A binder that lies across β-strands faces a chemical problem: it must cover exposed aromatic and aliphatic side chains while accommodating the charges and backbone groups around them. The target here, MORN repeat-containing protein 3 from Diabrotica, presented such a surface to a 72-residue helical minibinder.

Target sequence: MPFFNRFDKTKISRTKQMEERTLKDGLRHTVFNTAKDKYVGDWKRNQKTGKGVLLTGDKDLYEGDFVDNYRHGFGVSAYYLPKHNVFALKYRGDWKNGKKEGRGLRVYPEVGFYIGHFKNGKRYGYGQMWYICGSFYDGDWVKDQREGLGLLVREDGNRYEGSW

Starting binder: MDLENATPEQREVIEEAIRIGKEKKARGELSDDPDEQFRQAAQIAFKLKAKNKPVDISAAFLLTAILRALQQ

The predicted pose of the binder on its target:
Amino acid sequence: MPFFNRFDKTKISRTKQMEERTLKDGLRHTVFNTAKDKYVGDWKRNQKTGKGVLLTGDKDLYEGDFVDNYRHGFGVSAYYLPKHNVFALKYRGDWKNGKKEGRGLRVYPEVGFYIGHFKNGKRYGYGQMWYICGSFYDGDWVKDQREGLGLLVREDGNRYEGSW
Amino acid sequence: MDLENATPEQREVIEEAIRIGKEKKARGELSDDPDEQFRQAAQIAFKLKAKNKPVDISAAFLLTAILRALQQ
Repeated sequence: MPFFNRFDKTKISRTKQMEERTLKDGLRHTVFNTAKDKYVGDWKRNQKTGKGVLLTGDKDLYEGDFVDNYRHGFGVSAYYLPKHNVFALKYRGDWKNGKKEGRGLRVYPEVGFYIGHFKNGKRYGYGQMWYICGSFYDGDWVKDQREGLGLLVREDGNRYEGSW
Repeated sequence: MDLENATPEQREVIEEAIRIGKEKKARGELSDDPDEQFRQAAQIAFKLKAKNKPVDISAAFLLTAILRALQQ
């Protein structure tokens, strides 16, 4: 299922479309507005559940699964780039209790992107990182740090394989 | 995607990122697996940003532009 399709060109229109659908269907897709948060999606016992789209007041956009108000299951998040009025992809993957967990891809602006495992929102276990400088790391991670066995290939082709 | 405020240099990099992605799709070099296609687009975006370091545009923006273009 494509996430973020048409969102940045129809940001208000997509939210408005979901609001209109919610109003037509009564209570199943009620738009929820806190001080700054907006949610369109499924509810159970007054908690976000099933599929939903959440835009926080801090301009974090999430589309994916929810359980008991938490991001949980598969989901995609993005952050707002005001210079271009667009949401840029931040993370695509698994979530547990509101934190990145399991397998995913995360973009680190100005640094690179990572594909691999996460635990408690941090890179953990096996993962691959492509750095903006052109370097590539393939190895173990603990709490966002390269650790254990890993291979680093630098942008000039030089390689280091060993402990981190 | 709002390009009204893009400089000519920014627009050139954006258009190049999109062209590279579309050429790979036309040649059958993009995976049908959404996760691998996401990785391929991210690699295009970050490689192109590295090649155009002085241009004030983020790799995250380029990635988003590529993914939108591939859905046409």

All structures and binding changes were computed predictions, not measurements. Initially, binder helix 2 laid F38 against target L89, R92 and L105, and F46 against target V107, G112, F113 and I132. Helix 3 set F61 against target L81, H84 and V86. Each round edited the best design so far, called the reference.

Round 1 combined D2P, A50L and D56A, after which the binder was predicted to hold the target more loosely than the reference did. The larger L50 moved from target I132 to C133 and G134, while A56 gave up a salt bridge to target K83. P2 lost a glancing contact with target H84 and N85. Either the missing charge or the added bulk could have contributed.

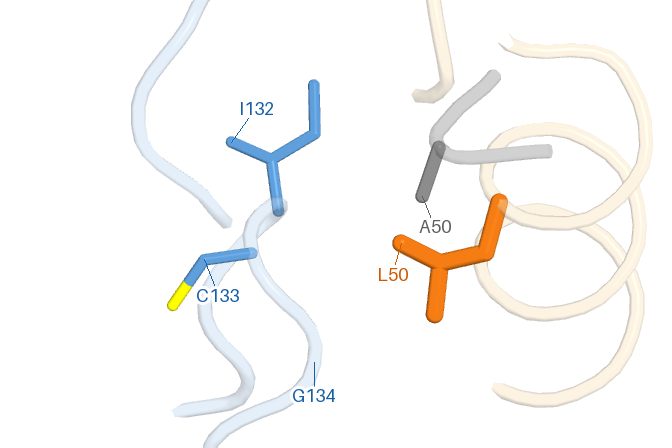
A50L beside target I132, C133 and G134, with the old side chain gray, the new one orange and target residues blue. Here and below, any dashes link polar atoms that lie close in one sampled model; the discussion ignores those that don't recur across predictions.

In round 2, the M1Y and F61S variant was expected to lose much of its affinity. It could not be placed reliably on the target. M1 had only grazed target V86, whereas F61 had covered L81, H84 and V86, so a small, polar serine probably left that patch poorly covered.

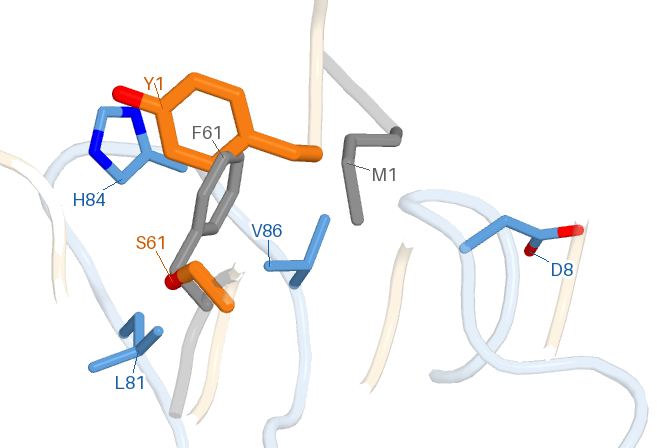
F61S and M1Y with target D8, L81, H84 and V86.

For Q10M with Q71H, in round 3, predicted affinity was similar to that of the reference. M10 settled against target H84 and H71 against target M1, while A50 left target I132. The new contacts brought no evident net benefit, and the starting design remained the reference.

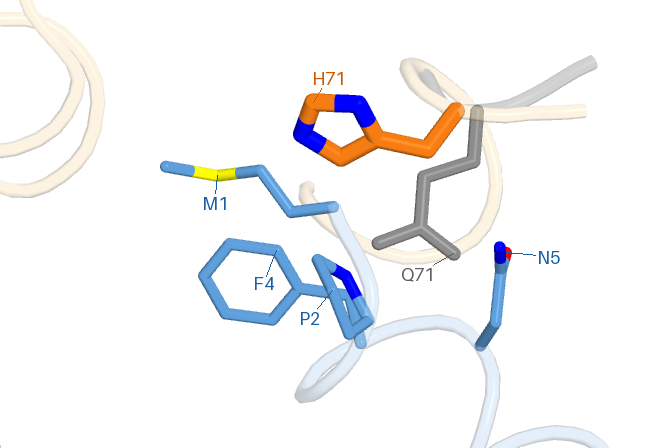
Q71H near target M1, P2, F4 and N5.

The affinity of the round 4 variant, N5E with A42L, was estimated to be far lower. No dependable binding mode emerged. A42 had sat directly against target F113, where leucine may not have had room, although the new charge near target K83 was not tested separately.

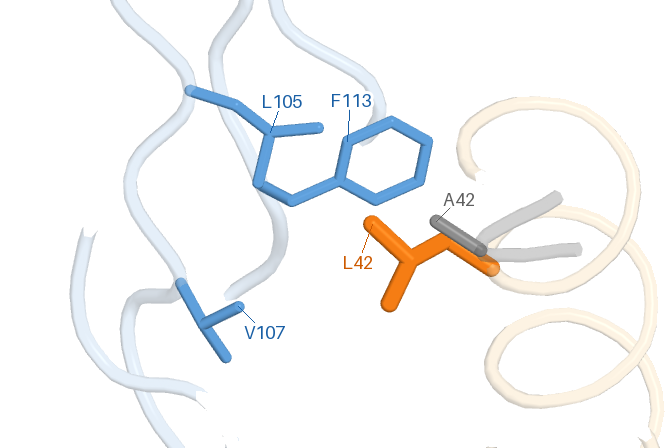
A42L with target L105, V107 and F113.

Round 5 introduced D2E, D35E and T64I, and modelled binding worsened greatly, leaving the binder's position uncertain. T64 had hydrogen-bonded to the backbone of target L89, which an isoleucine side chain cannot do. Both glutamates preserved charge but added length, possibly straining the salt bridge between position 35 and target R92.

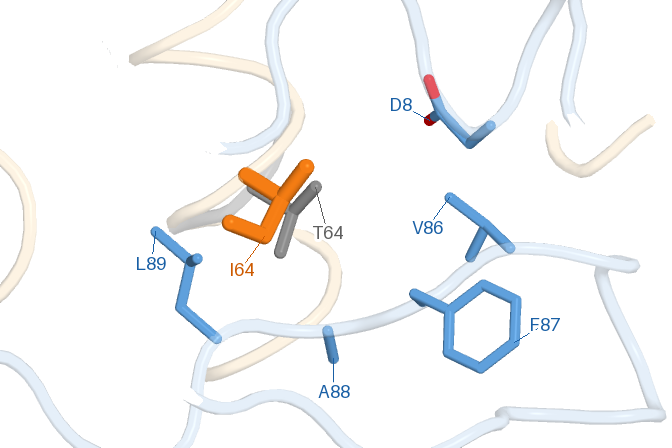
T64I, overlaid on the earlier pose, with target V86, F87, A88 and L89.

After P34E and Q71Y in round 6, the predicted hold was far looser, with no trustworthy arrangement of the complex. P34 had merely brushed target R92, and Q71 target P2. Such light contacts did not explain so large a loss.

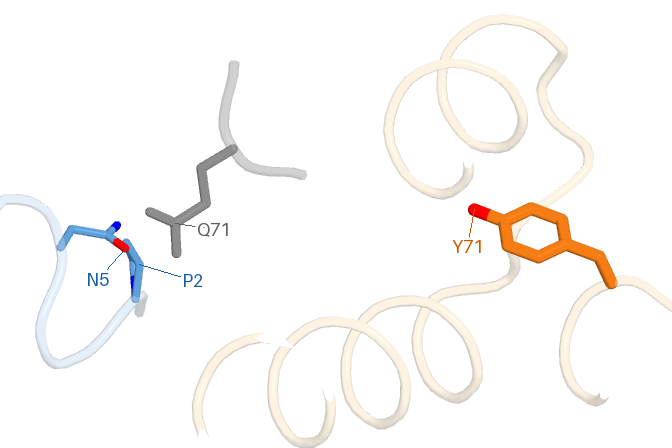
Q71Y, overlaid on the earlier pose, with target P2 and N5.

The R39K and P54K variant of round 7 was predicted to gain affinity. Lysine, which like arginine carries its charge on a hydrocarbon stem, kept position 39 against target I115 and W130. Position 54 made no lasting contact before or after, and binder L63 replaced L67 against target L89. These small shifts offered no clear cause. Both edits entered the reference.

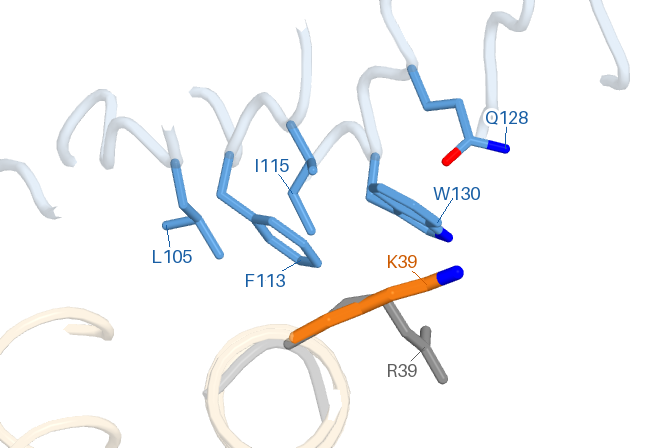
R39K with target F113, I115, Q128 and W130.

For F38E, A60D and F61Q, in round 8, computed affinity was far lower, and the binder found no reliable seat. F38 had rested on target M1, L89 and R92, A60 on target Y79, and F61 on the target's L81 patch. Charged and polar groups are costly to strip of water, which probably made them poor replacements on these largely nonpolar surfaces.

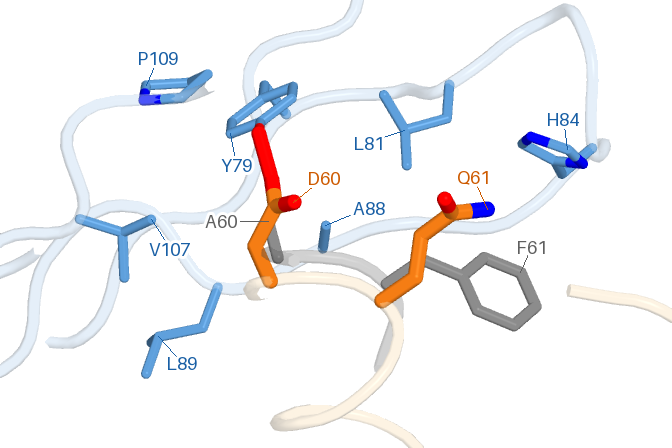
F61Q and A60D with target Y79, L81, H84 and A88.

In round 9, the affinity of D56W with Q71M was estimated to be far below that of the reference. The bound geometry was unresolved. Tryptophan could not reproduce the salt bridge to target K83, and methionine lacked the amide with which Q71 had bonded to the backbone of target M1. Either loss might have mattered.

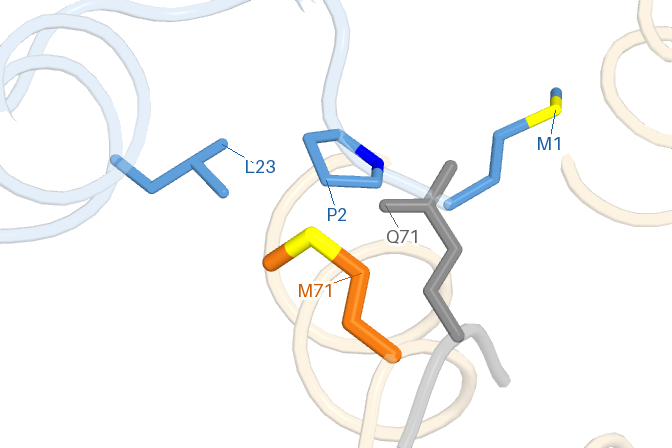
Q71M with target M1, P2 and L23.

Round 10 brought K39Q and Q43E, and predicted binding worsened sharply, without a credible docking position. K39 had lain on target I115 and W130, and Q43 on target F113. Together the edits made this stretch of helix 2 more negative, perhaps unfavorably so beside aromatic rings.

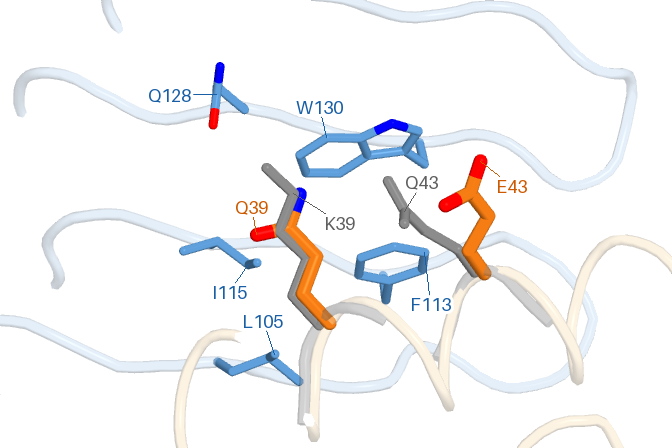
K39Q and Q43E with target F113, I115 and W130.

After F38S, F46S and A60R in round 11, the binder was modelled as holding far more loosely. It shifted on the target: S38 only skimmed target R92 and L105, and S46 retained just target F113. R60 hydrogen-bonded to target Y79 and reached V107 and P109, but these additions apparently could not offset the removal of the aromatic rings.

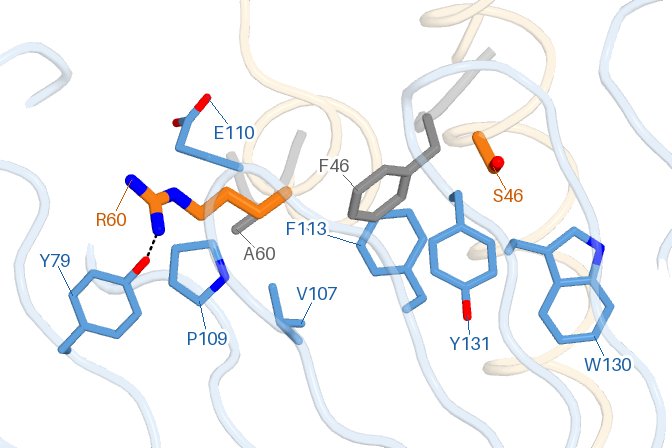
F46S and A60R with target Y79, V107, P109 and F113.

In round 12, the G21A and F61I variant was expected to gain a great deal of affinity. I61 kept target L81 but released H84 and V86, which binder L3 now covered, while binder E4 formed a backbone-to-backbone hydrogen bond with target H84. Unlike serine, isoleucine may have made room for the binder's N-terminal loop while preserving a nonpolar contact. A21, away from the target, may have steadied helix 1, so the credit could not be divided. Both edits were carried forward.

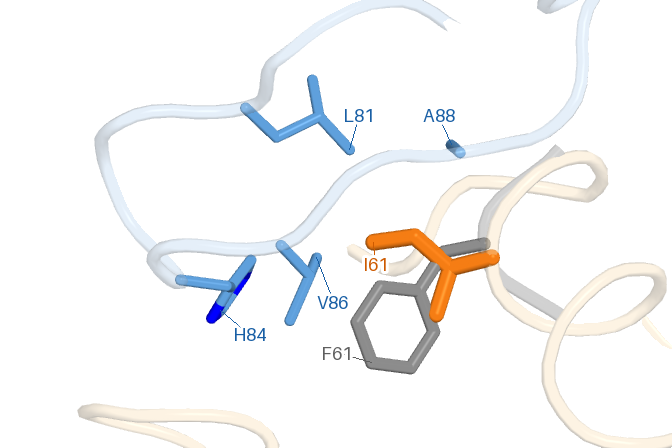
F61I with target L81, H84, V86 and A88.

For L3E, K49R and Q71E, in round 13, predicted affinity was lower than the new reference's. E3 abandoned target H84 and V86, and neighboring E4 lost its bonds to H84. E71 gave up a hydrogen bond to target N5. R49 stayed on target I132 and added a salt bridge to E110, evidently too little compensation.

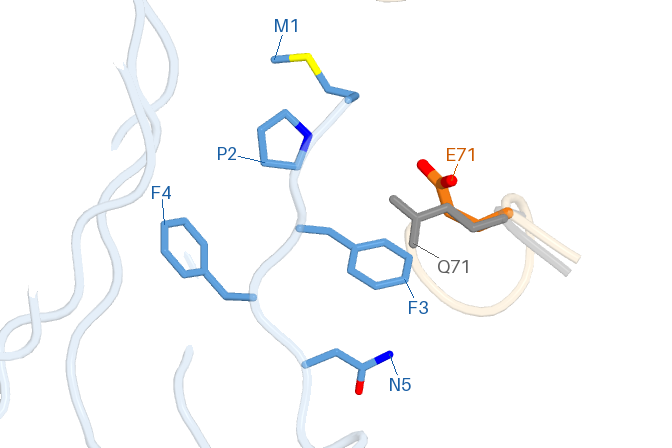
Q71E with target M1, F3 and N5.

The affinity of Q37L with I57L, in round 14, was estimated to be close to that of the reference. Neither position 37 in helix 2 nor position 57 in a loop engaged the target steadily, before or after. The pair was set aside.

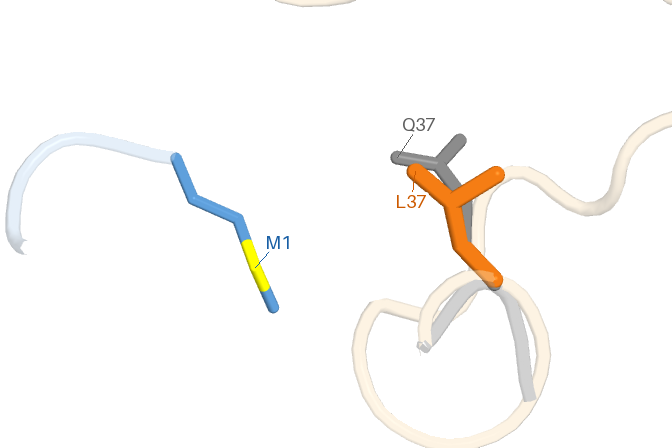
Q37L with target M1.

Round 15 paired Q37L with K51E, and modelled binding held level. Both helix 2 positions stayed off the interface, which probably explained why even a charge reversal was tolerated. The reference was unchanged.

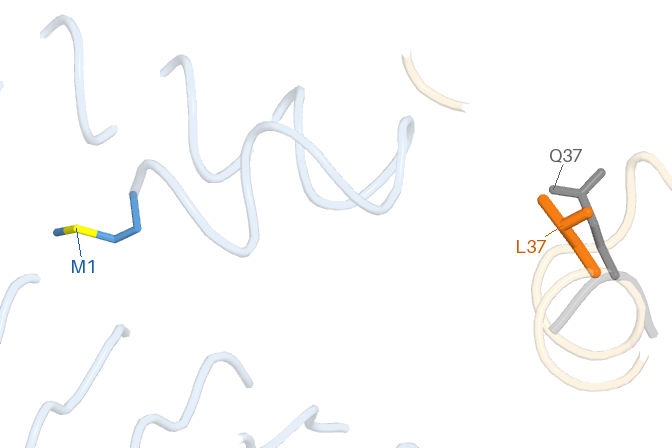
Q37L shown relative to target M1.

After E4Y and L70R in round 16, the predicted hold was looser. Y4 preserved the backbone bonds to target H84 but lost the packing and hydrogen bond to N85, and binder N5 lost its bond to the backbone of target K83. Position 70 remained out of contact, so the thinner loop network seemed the likelier cause.

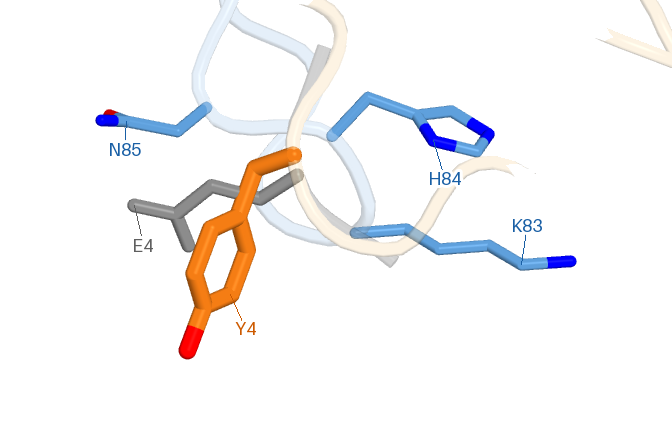
E4Y with target K83, H84 and N85, the old binder overlaid on the new pose.

The L3H and F46L variant of round 17 was predicted to lose considerable affinity. Like glutamate earlier, H3 left target H84 and V86, and binder E4 again lost its bonds to H84. L46 kept target F113 and I132 and reached W130, but no longer covered V107 and G112. The loop and helix 2 had plausibly both been weakened.

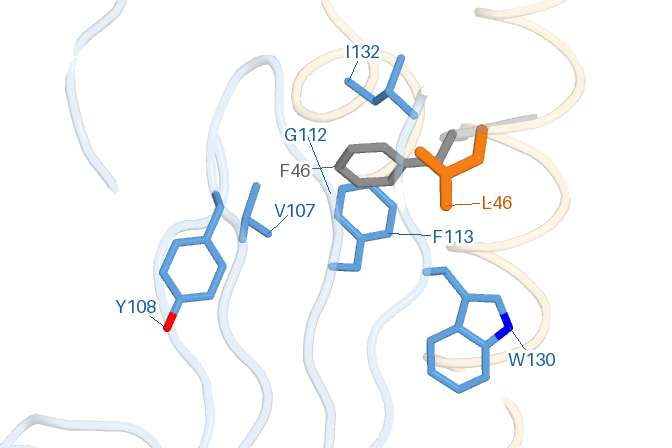
F46L with target V107, G112, F113, W130 and I132.

For V13L, Q37L and I57L, in round 18, computed affinity was higher. L37 grazed target M1 and L57 target H84; binder T64 gained target A88, while F38 lost target L105. Since Q37L with I57L had been neutral on the same reference, V13L made the difference in this combination. It had no stable target contact and may have improved packing within the binder. All three edits were kept.

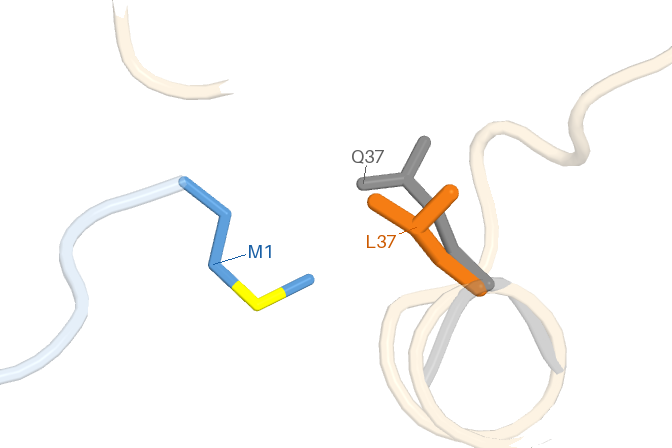
Q37L alongside target M1.

This was the best design overall. It carried V13L, G21A, Q37L, R39K, P54K, I57L and F61I, and was predicted to bind far better than the start, with a confidently modelled interface.

Final binder: MDLENATPEQRELIEEAIRIAKEKKARGELSDDPDELFKQAAQIAFKLKAKNKKVDLSAAILLTAILRALQQ

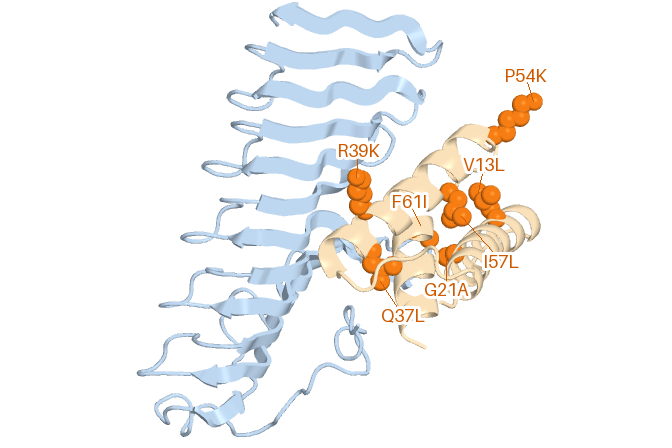
The whole final complex, with the target pale blue, the binder pale orange and side chains that differ from the start as orange spheres.

The predictions favored a nonpolar face on binder helix 2: aromatic F38 against target L89, aromatic F46 across target V107, F113 and I132, a small A42 between them, and the long stem of K39 over target I115 and W130. Around target L81, H84 and V86, they favored aliphatic I61 and L3, with binder E4 and N5 hydrogen-bonding to the adjoining target residues. The favored designs also kept their polar anchors, D35 to target R92, D56 to target K83 and T64 to the backbone of target L89.

The predictions disfavored variants that made the nonpolar contacts polar, shrank the helix 2 aromatics, enlarged position 42 or removed those anchors. Because the edits came in groups, these preferences were firmer for whole patches than for single residues.